# Reading a nanobody interface on the tryptophan synthase alpha chain

Target, the tryptophan synthase alpha chain: MNRISQAFSRGKAFIPYITCGDPSLEVTEQLVYAMADAGADLIELGIPFSDPTAEGSVIQAASKRALDNGTTTDNIFKMVKKVRKNLGIPLIFMTYANVVFSYGTERFIKRAAELDMDGLILPDVPFEEKEDFAGMCRKYGLDLISMIAPTSEERISMIAEEAGGFIYCVSSLGVTGVRSNITTDIGHMISLVKKSRNIPCAVGFGISTPEQAAEMSRQCDGVIVGSAIVKLCGEYGKNCVPYIAEYVKKMKEAVQGIL

Starting nanobody: EVKLVESGGGLVQPGGSLRLSCAASGSIFIFEEMGWYRQTPGKQRDLVADIDIGGDTDYGDSVKGRFTISRDNTKNTVYLQMNSLKPEDTAVYYCYGLLFHMLEYWGQGTQVTVSS

The two are predicted to dock like this:
């Protein structure tokens, strides 16, 4: 399924992340519509998980608010069903392997596919351990999104050949351990991916302002932002929708070169 | 397995200095954000300082001008220089790291005690 690839076909993509259920699933539904209207090309929907040892962080606070408000995987699925009646942009779940295991791996992936989700990101599952999830995703037509960091050309090629949807590019210590510029390192990694396969590459770190997004977008096909948006959810609570919509609009304009 | 290990805590007199460090192991990824939180008994963890991958910093109001955060991305390590320490700085200091805007890692904490 190439709906994800189409999200990158109209210039540089902007990809926001939100935690489902923060502050409520009603607000999450409104955010999905508002962010799409503001120019989001693909939306990452986080399924919350609580780690009691991580008290006080922005991300853990968002998950706690969602879970305290009764958010479950099943009522997230019900919300997505409603959203999909009116919205066709790519939607991707982002969550932890334990959330998927606890729900039942095949049951989770099958249900996500039935809801017309486009992909799944499991950031805590390394490339070498992905096959159980990848096989199930292929069976049901869901893209398991590959994550890649600067590494050897051979490893980049191997990951790119198996990738579906887009590649989530991240920074790393690098093969040599010597860095002159983070943006340049990402650009080199993306050029190596493109040598192996023509697949969209999006960057999801170190970006919170329109200026940062514009600079990074020159090196990639799209920009992913999470924590800045989650901070706005925490700051404005039930009133967050117009502030996040304005933020998404400015970020999308920046990656498109409209400043 | 990703681990964050703090060091440099201890007992110091008011007006003294300490330097905390936190090294990440088990991750090939450079953390998007690294930083320090502190906690006194019965309270939630409070932000002390954080620093993103590009070097942009944020500080808690009570430590501005006294504490300086820095990081070494080649070692995936964050440092906190604490100067002009006060008894109110007494707390457990936790190292924090963020990957992929949702994976949070925390150290076990190191005690800092400012007492005469």
């Amino acid at each position: 399924m190439n709906r994800i690839s189409q999200a990158f076909s109209r210039g540089k993509a902007f990809i926001p992340y939100i935690t489902c259920g923060d502050p409520s699933l009603e607000v999450t539904e409104q955010l999905v519509y508002a962010m799409a209207d503001a120019g989001a090309d693909l939306i990452e929907l986080g399924i919350p998980f609580s780690d009691p040892t991580a008290e006080g962080s922005v991300i853990q606070a968002a998950s706690k608010r969602a879970l305290d408000n009764g958010t479950t995987t099943d009522n997230i699925f019900k919300m997505v069903k409603k959203v999909r009646k009116n919205l066709g942009i790519p939607l991707i779940f982002m969550t932890y392997a334990n959330v998927v295991f606890s729900y039942g791996t095949e049951r989770f992936i099958k249900r996500a596919a039935e809801l017309d989700m486009d992909g799944l990101i499991l950031p805590d599952v390394p490339f070498e351990e992905k096959e159980d999830f990848a096989g199930m995703c292929r069976k049901y037509g869901l893209d398991l999104i590959s994550m890649i960091a600067p590494t050897s050309e051979e490893r980049i090629s191997m990951i790119a050949e198996e990738a579906g949807g887009f590649i989530y590019c991240v920074s790393s210590l690098g093969v040599t351990g010597v860095r002159s510029n983070i943006t340049t390192d990402i650009g080199h990694m993306i050029s190596l991916v493109k040598k192996s396969r023509n697949i969209p590459c999006a960057v999801g770190f170190g970006i919170s302002t329109p200026e940062q997004a514009a600079e990074m977008s020159r090196q990639c096909d799209g920009v992913i932002v999470g924590s800045a948006i989650v901070k706005l959810c925490g700051e404005y609570g039930k009133n967050c929708v117009p502030y996040i919509a304005e933020y998404v609009k400015k970020m999308k304009e920046a990656v498109q070169g409209i400043l | 397995e990703v681990k964050l290990v703090e060091s440099g805590g201890g007992l110091v007199q008011p007006g003294g200095s300490l330097r905390l460090s936190c090294a990440a192991s088990g991750s090939i990824f450079i953390f998007e954000e690294m930083g320090w939180y502190r906690q006194t008994p019965g309270k939630q963890r409070d932000l002390v300082a954080d620093i993103d991958i590009g070097g942009d910093t944020d500080y808690g109001d009570s430590v501005k001008g006294r504490f300086t955060i820095s990081r070494d991305n080649t070692k995936n390590t964050v440092y906190l220089q604490m100067n002009s320490l006060k008894p109110e700085d007494t707390a457990v200091y936790y190292c924090y790291g963020l990957l992929f805007h949702m994976l949070e890692y925390w150290g076990q904490g190191t005690q800092v005690t400012v007492s005469s």

In the starting model, the nanobody's CDR3 reached target strand residues Y17, E44, M94 and Y168 and the loops around Y96 and P123. CDR1 lay along target S171 to L173, and CDR2 met I182 and F205.

All structures and binding outcomes here were computed, not measured. Numbering is sequential along each chain. Substitutions were always in the nanobody, and the partners they touched belong to the target. Each mutant was compared with the parent sequence, the best design up to that point.

## L98->Y and H101->F

L98 rested against target I59. H101 lay among Y17, M94, Y168 and G226, hydrogen-bonding to E44 and Y168. When it came to this pair, predicted binding got much worse. No reliable pose emerged. Phenylalanine cannot make histidine's hydrogen bonds, though the bulkier Y98 may also have mattered.

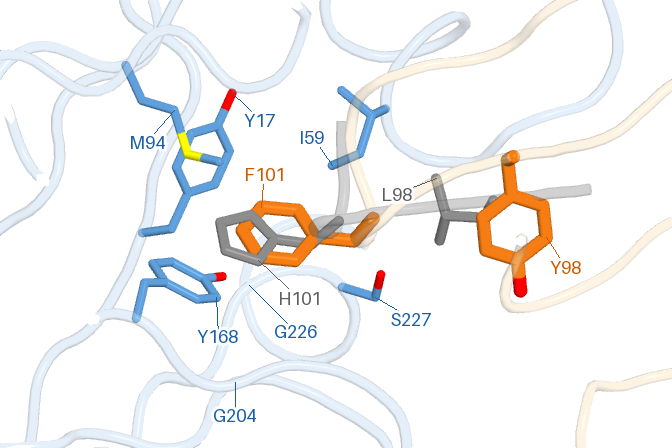
H101->F and L98->Y near target Y17, I59 and Y168, with old side chains gray, new ones orange and target residues blue. The close-ups each come from a single predicted structure, whose polar contacts are dashed; the text goes by what most predictions agree on, which may be fewer bonds.

## F100->Y and H101->L

F100 touched target P123, M147 and V170, next to the hydrogen-bonded H101. With both substitutions applied, expected binding was greatly reduced, and the complex could not be modelled reliably. Losing histidine's polar ring or adding a hydroxyl among nonpolar neighbours could each have been responsible.

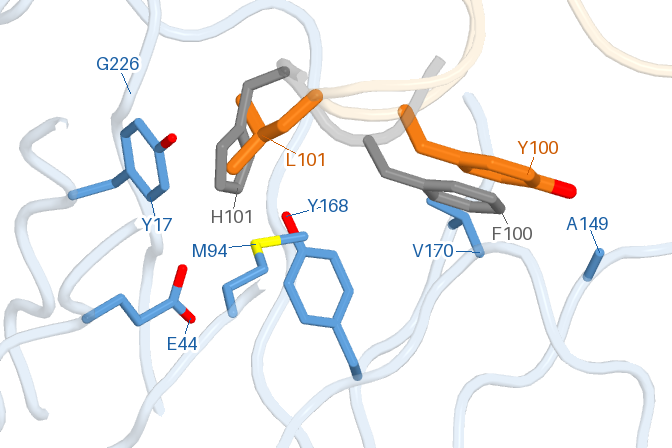
H101->L and F100->Y near target E44, Y168 and V170.

## H101->F and M102->Y

Beside H101, M102 nestled against target Y17, M94, T95, Y96 and P123, its backbone bonding to Y96. Judged against the parent sequence, the mutant's predicted hold was looser. Its placement was uncertain, so crowding and lost hydrogen bonds were only possible explanations.

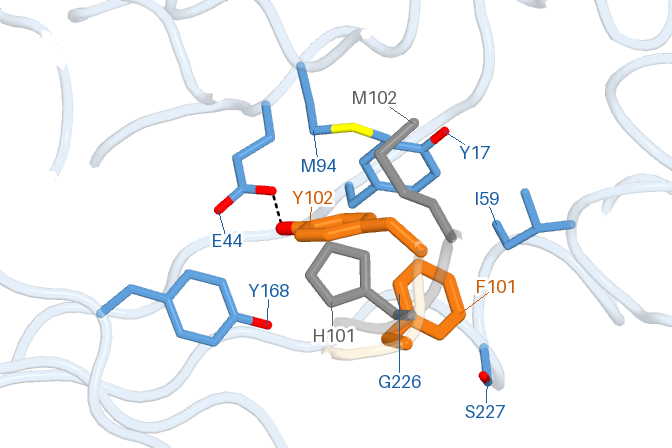
M102->Y and H101->F near target Y17, E44 and M94.

## M102->E

Here M102, in its largely nonpolar pocket by target Y17 and M94, changed alone. The computed verdict was strongly destabilizing for binding. No trustworthy pose was found, plausibly because burying a carboxylate there cost too much lost hydration.

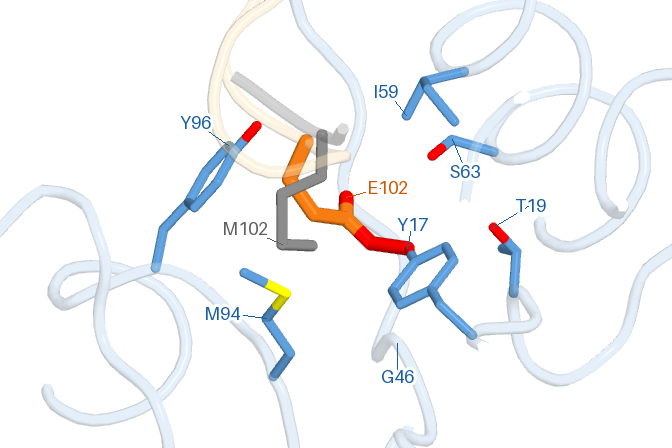
M102->E near target Y17, M94 and Y96.

## I28->E and I53->A

I28 made a backbone hydrogen bond with target L173, while I53 touched I182 and F205. Predicted binding was judged better, and this mutant became the parent sequence. E28 formed a salt bridge with R155, A53 kept the F205 contact, and nanobody E32 gained a hydrogen bond to S227. Charge pairing may have helped, but neither substitution was tested alone.

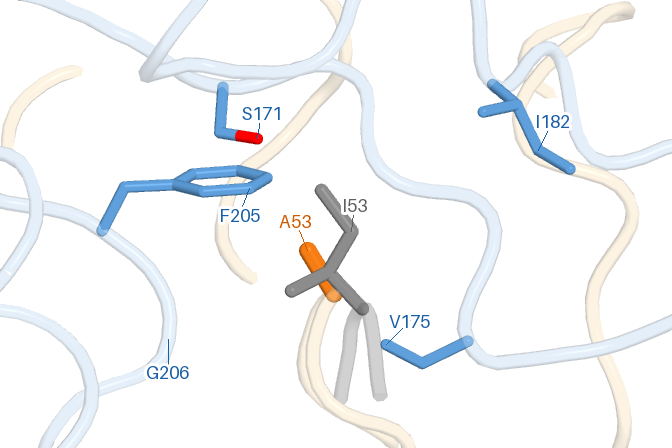
I53->A near target I182 and F205.

## M102->I

M102 still occupied the pocket lined by target Y17, M94 and Y96. The thing to know about this substitution was that it strengthened the modelled interaction, so it was carried forward. I102 kept the same partners, leaving the gain without a direct explanation. Elsewhere, nanobody L99 and F100 reached F205, suggesting a small loop adjustment.

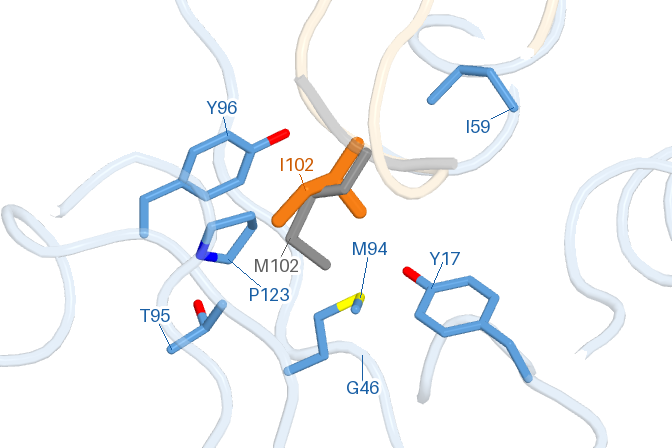
M102->I near target Y17, M94 and P123.

## F29->Y, D52->T, D56->T and I102->M

F29 touched target M147, A149 and V170. D52 grazed G206 and S208, D56 grazed S208, and I102 filled its pocket. For this combination, predicted binding stayed about where it was, and the parent sequence was kept. T56 hydrogen-bonded to S208 and Q212 and T52 met G206, but Y29 lost M147 and M102 lacked Y17. Gains and losses may have cancelled.

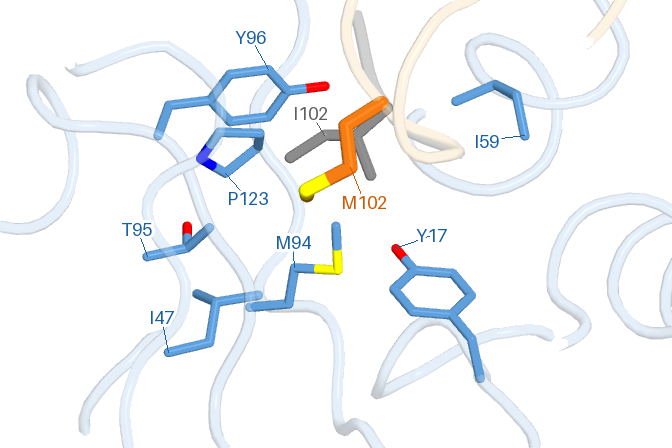
I102->M near target Y17, M94 and Y96.

## I30->V, G54->S, L98->I and L103->Q

I30 touched target S172, G54 bonded through its backbone to T176, L98 met I59, and L103 lay against Y96, P123 and D124. With these applied, binding was predicted to fall sharply. No dependable pose resulted. Making position 103 polar was one possible cause among several.

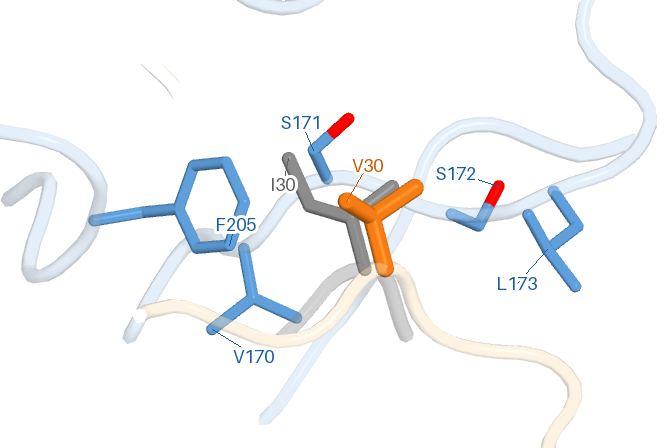
I30->V near target S171, S172 and F205.

## H101->I and L103->Y

In this parent sequence, H101 hydrogen-bonded to target Y168, and L103 touched Y96, P123 and D124. By comparison, the mutant's computed grip was looser. I101 kept the nonpolar contacts without the hydrogen bond, Y103 lost Y96, and salt bridges to R155 and K231 disappeared. Either substitution could have disturbed the fit.

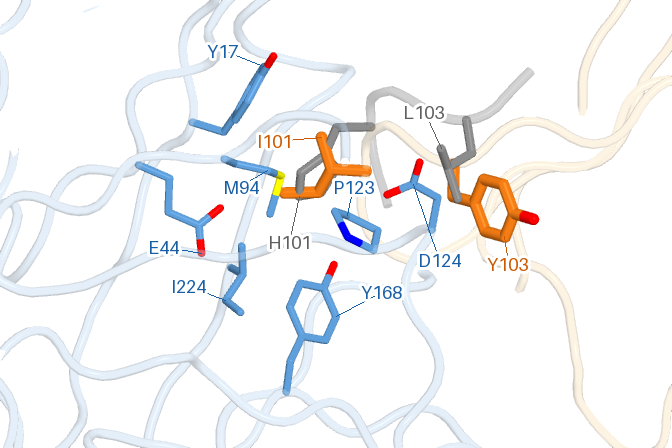
H101->I and L103->Y near target Y168, P123 and D124.

## F100->S and L103->M

F100 now spanned target P123, M147, Y168, V170 and F205, while L103 covered Y96, P123 and D124. The pair was predicted to be highly destabilizing for binding. The model could not settle on a pose. Serine probably left the aromatic ring's space empty, although M103 may have contributed.

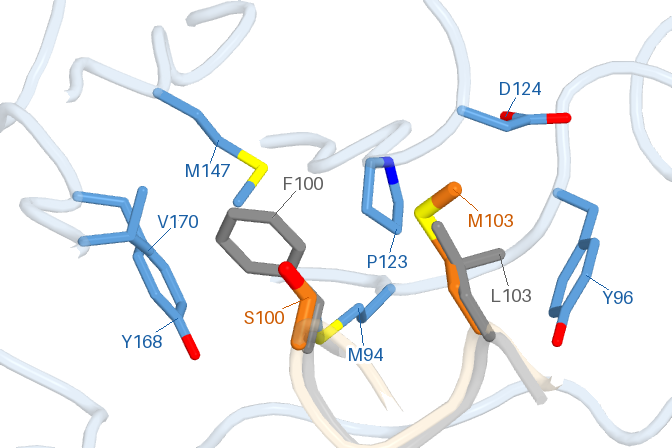
F100->S and L103->M near target P123, M147 and V170.

## I30->L, D52->N, Y96->E and E104->D

I30 touched target S172, and D52 skimmed G206 and S208. The nanobody's own Y96 met target S57, and E104 hydrogen-bonded to S57 and the Q60 backbone. Modelled binding came out better, and all four were carried forward.

L30 bonded backbone to backbone with S171 and extended to I182 and F205. N52 hydrogen-bonded to S208, while E96 and D104 both kept S57. These additions may have outweighed the loss of the R155 salt bridge, though no single substitution could be credited.

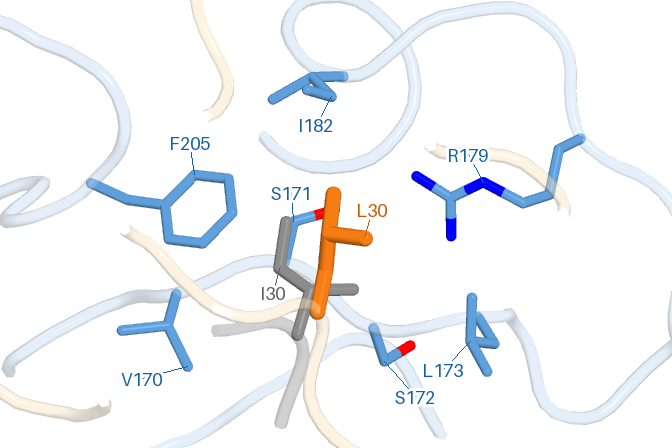
I30->L near target S171, I182 and F205.

## F29->G and E32->F

F29 lay against target A149 and V170, and E32 against F205. Together, the substitutions greatly weakened the predicted interaction. F32 added contacts with Y168, V170 and G204, but G29 hardly reached the target. Losing that ring and loosening CDR1 may have cost more than the new contacts repaid.

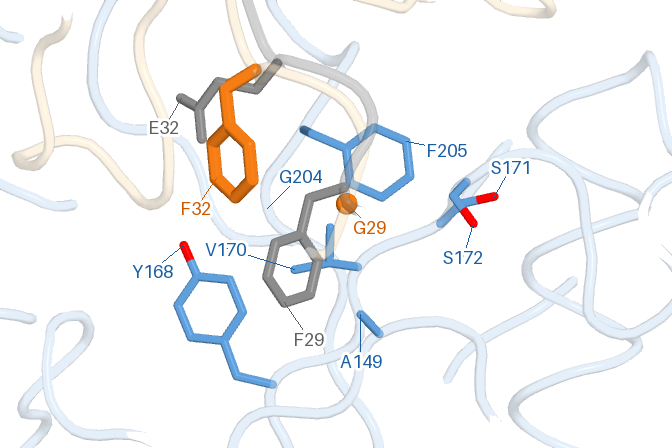
E32->F and F29->G near target A149, V170 and F205.

## L103->Y

L103, against target Y96, P123 and D124, now changed alone. For this mutant, predicted binding got worse. Y103 kept those partners and even hydrogen-bonded to D124, but nanobody F100 lost Y168 and I102 lost I59. The larger ring may have nudged CDR3 out of its best fit.

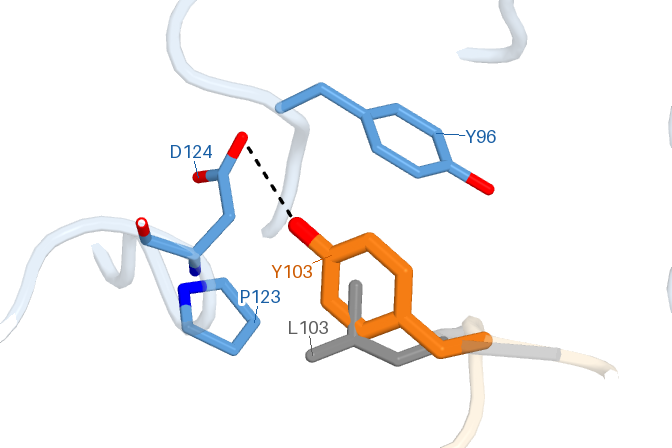
L103->Y beside target Y96, P123 and D124.

## N52->S and G54->L

N52 touched target G206 and hydrogen-bonded to S208, while the G54 backbone bonded to Q212. With both applied, expected binding was enhanced, and the mutant became the parent sequence. S52 only brushed G206, but L54 settled against I182, G206, I207 and Q212, plausibly covering exposed nonpolar surface. The bonds from nanobody E28 to R155 and H101 to E44 also returned.

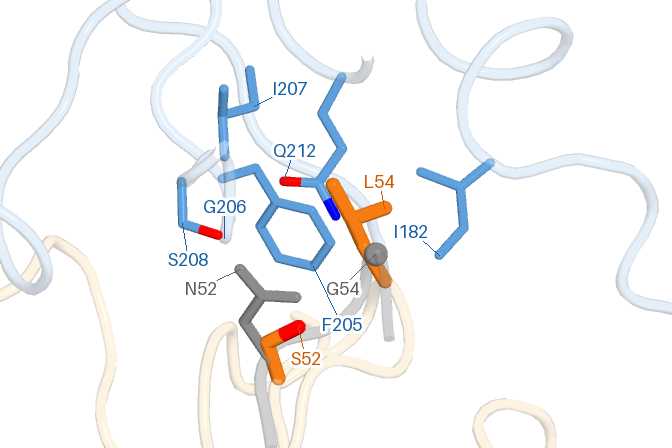
G54->L and N52->S near target I182, I207 and Q212.

## H101->W and I102->F

H101 hydrogen-bonded to target E44 and Y168, and I102 touched I59 as well as its usual pocket. Against the parent sequence, the predicted hold was far looser. F102 retained its partners and W101 still bonded to Y168, but the E44 bond and the salt bridges to R155 and K231 were lost. The larger rings may have shifted the whole nanobody.

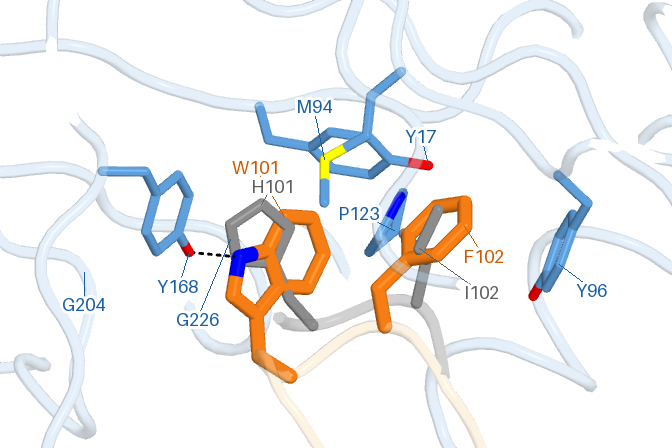
H101->W and I102->F near target Y17, M94 and Y168.

## E28->D, F29->H, L98->Y and I102->R

E28 paired with target R155, F29 touched A149 and V170, L98 grazed I59 and S227, and I102 sat by Y17 and M94. The computed verdict was severely destabilizing for binding, and no credible pose emerged. A buried charge at 102 was a plausible cause, echoing M102->E, but the other substitutions clouded the attribution.

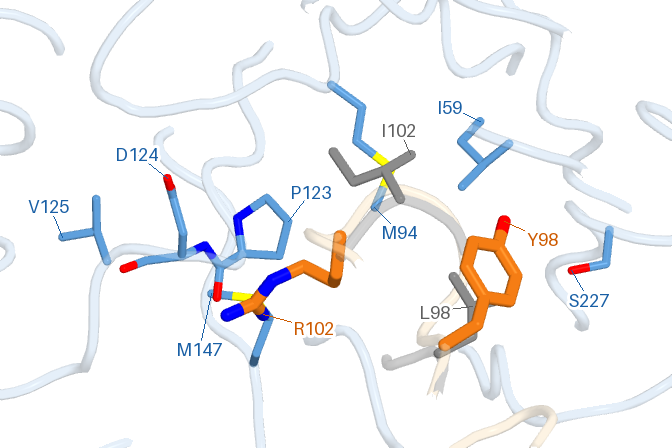
I102->R and L98->Y, laid onto the parent sequence's pose, near target I59, M94 and P123.

## What this target wants from a binder

The best design overall came from the N52->S and G54->L mutant: EVKLVESGGGLVQPGGSLRLSCAASGSEFLFEEMGWYRQTPGKQRDLVADISALGDTDYGDSVKGRFTISRDNTKNTVYLQMNSLKPEDTAVYYCEGLLFHILDYWGQGTQVTVSS

It carried E28, L30, S52, A53, L54, E96, I102 and D104. Its interface was modelled with confidence, and its predicted binding was far better than at the start.

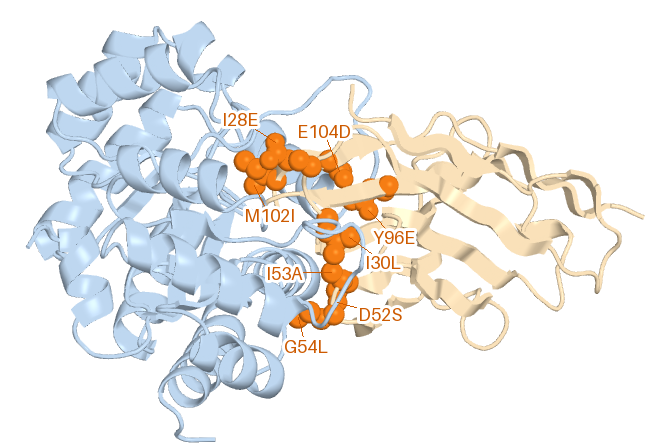
The final complex, with the target pale blue, the nanobody pale orange and side chains differing from the start as orange spheres.

The predictions favored a snug CDR3 core: phenylalanine at 100 against target M147 and V170, histidine at 101 bonding to E44 and Y168, isoleucine at 102 by Y17 and M94, and leucine at 103 over P123. Every mutant replacing F100 or H101 fared worse, although neither was changed alone.

Around that core, the favored design placed nonpolar side chains at 29, 30 and 54, against target V170, F205 and I207 respectively. Its acidic residues met polar partners: E28 paired with R155, E33 and D50 with K231, and D104 hydrogen-bonded to S57 and Q60.

The predictions argued against charge at 102 and tyrosine at 103 and, less directly, against stripping the rings from 29 or 100 or putting larger aromatics at 101 and 102. Extra contacts did not guarantee better predicted binding when their neighbours lost ground.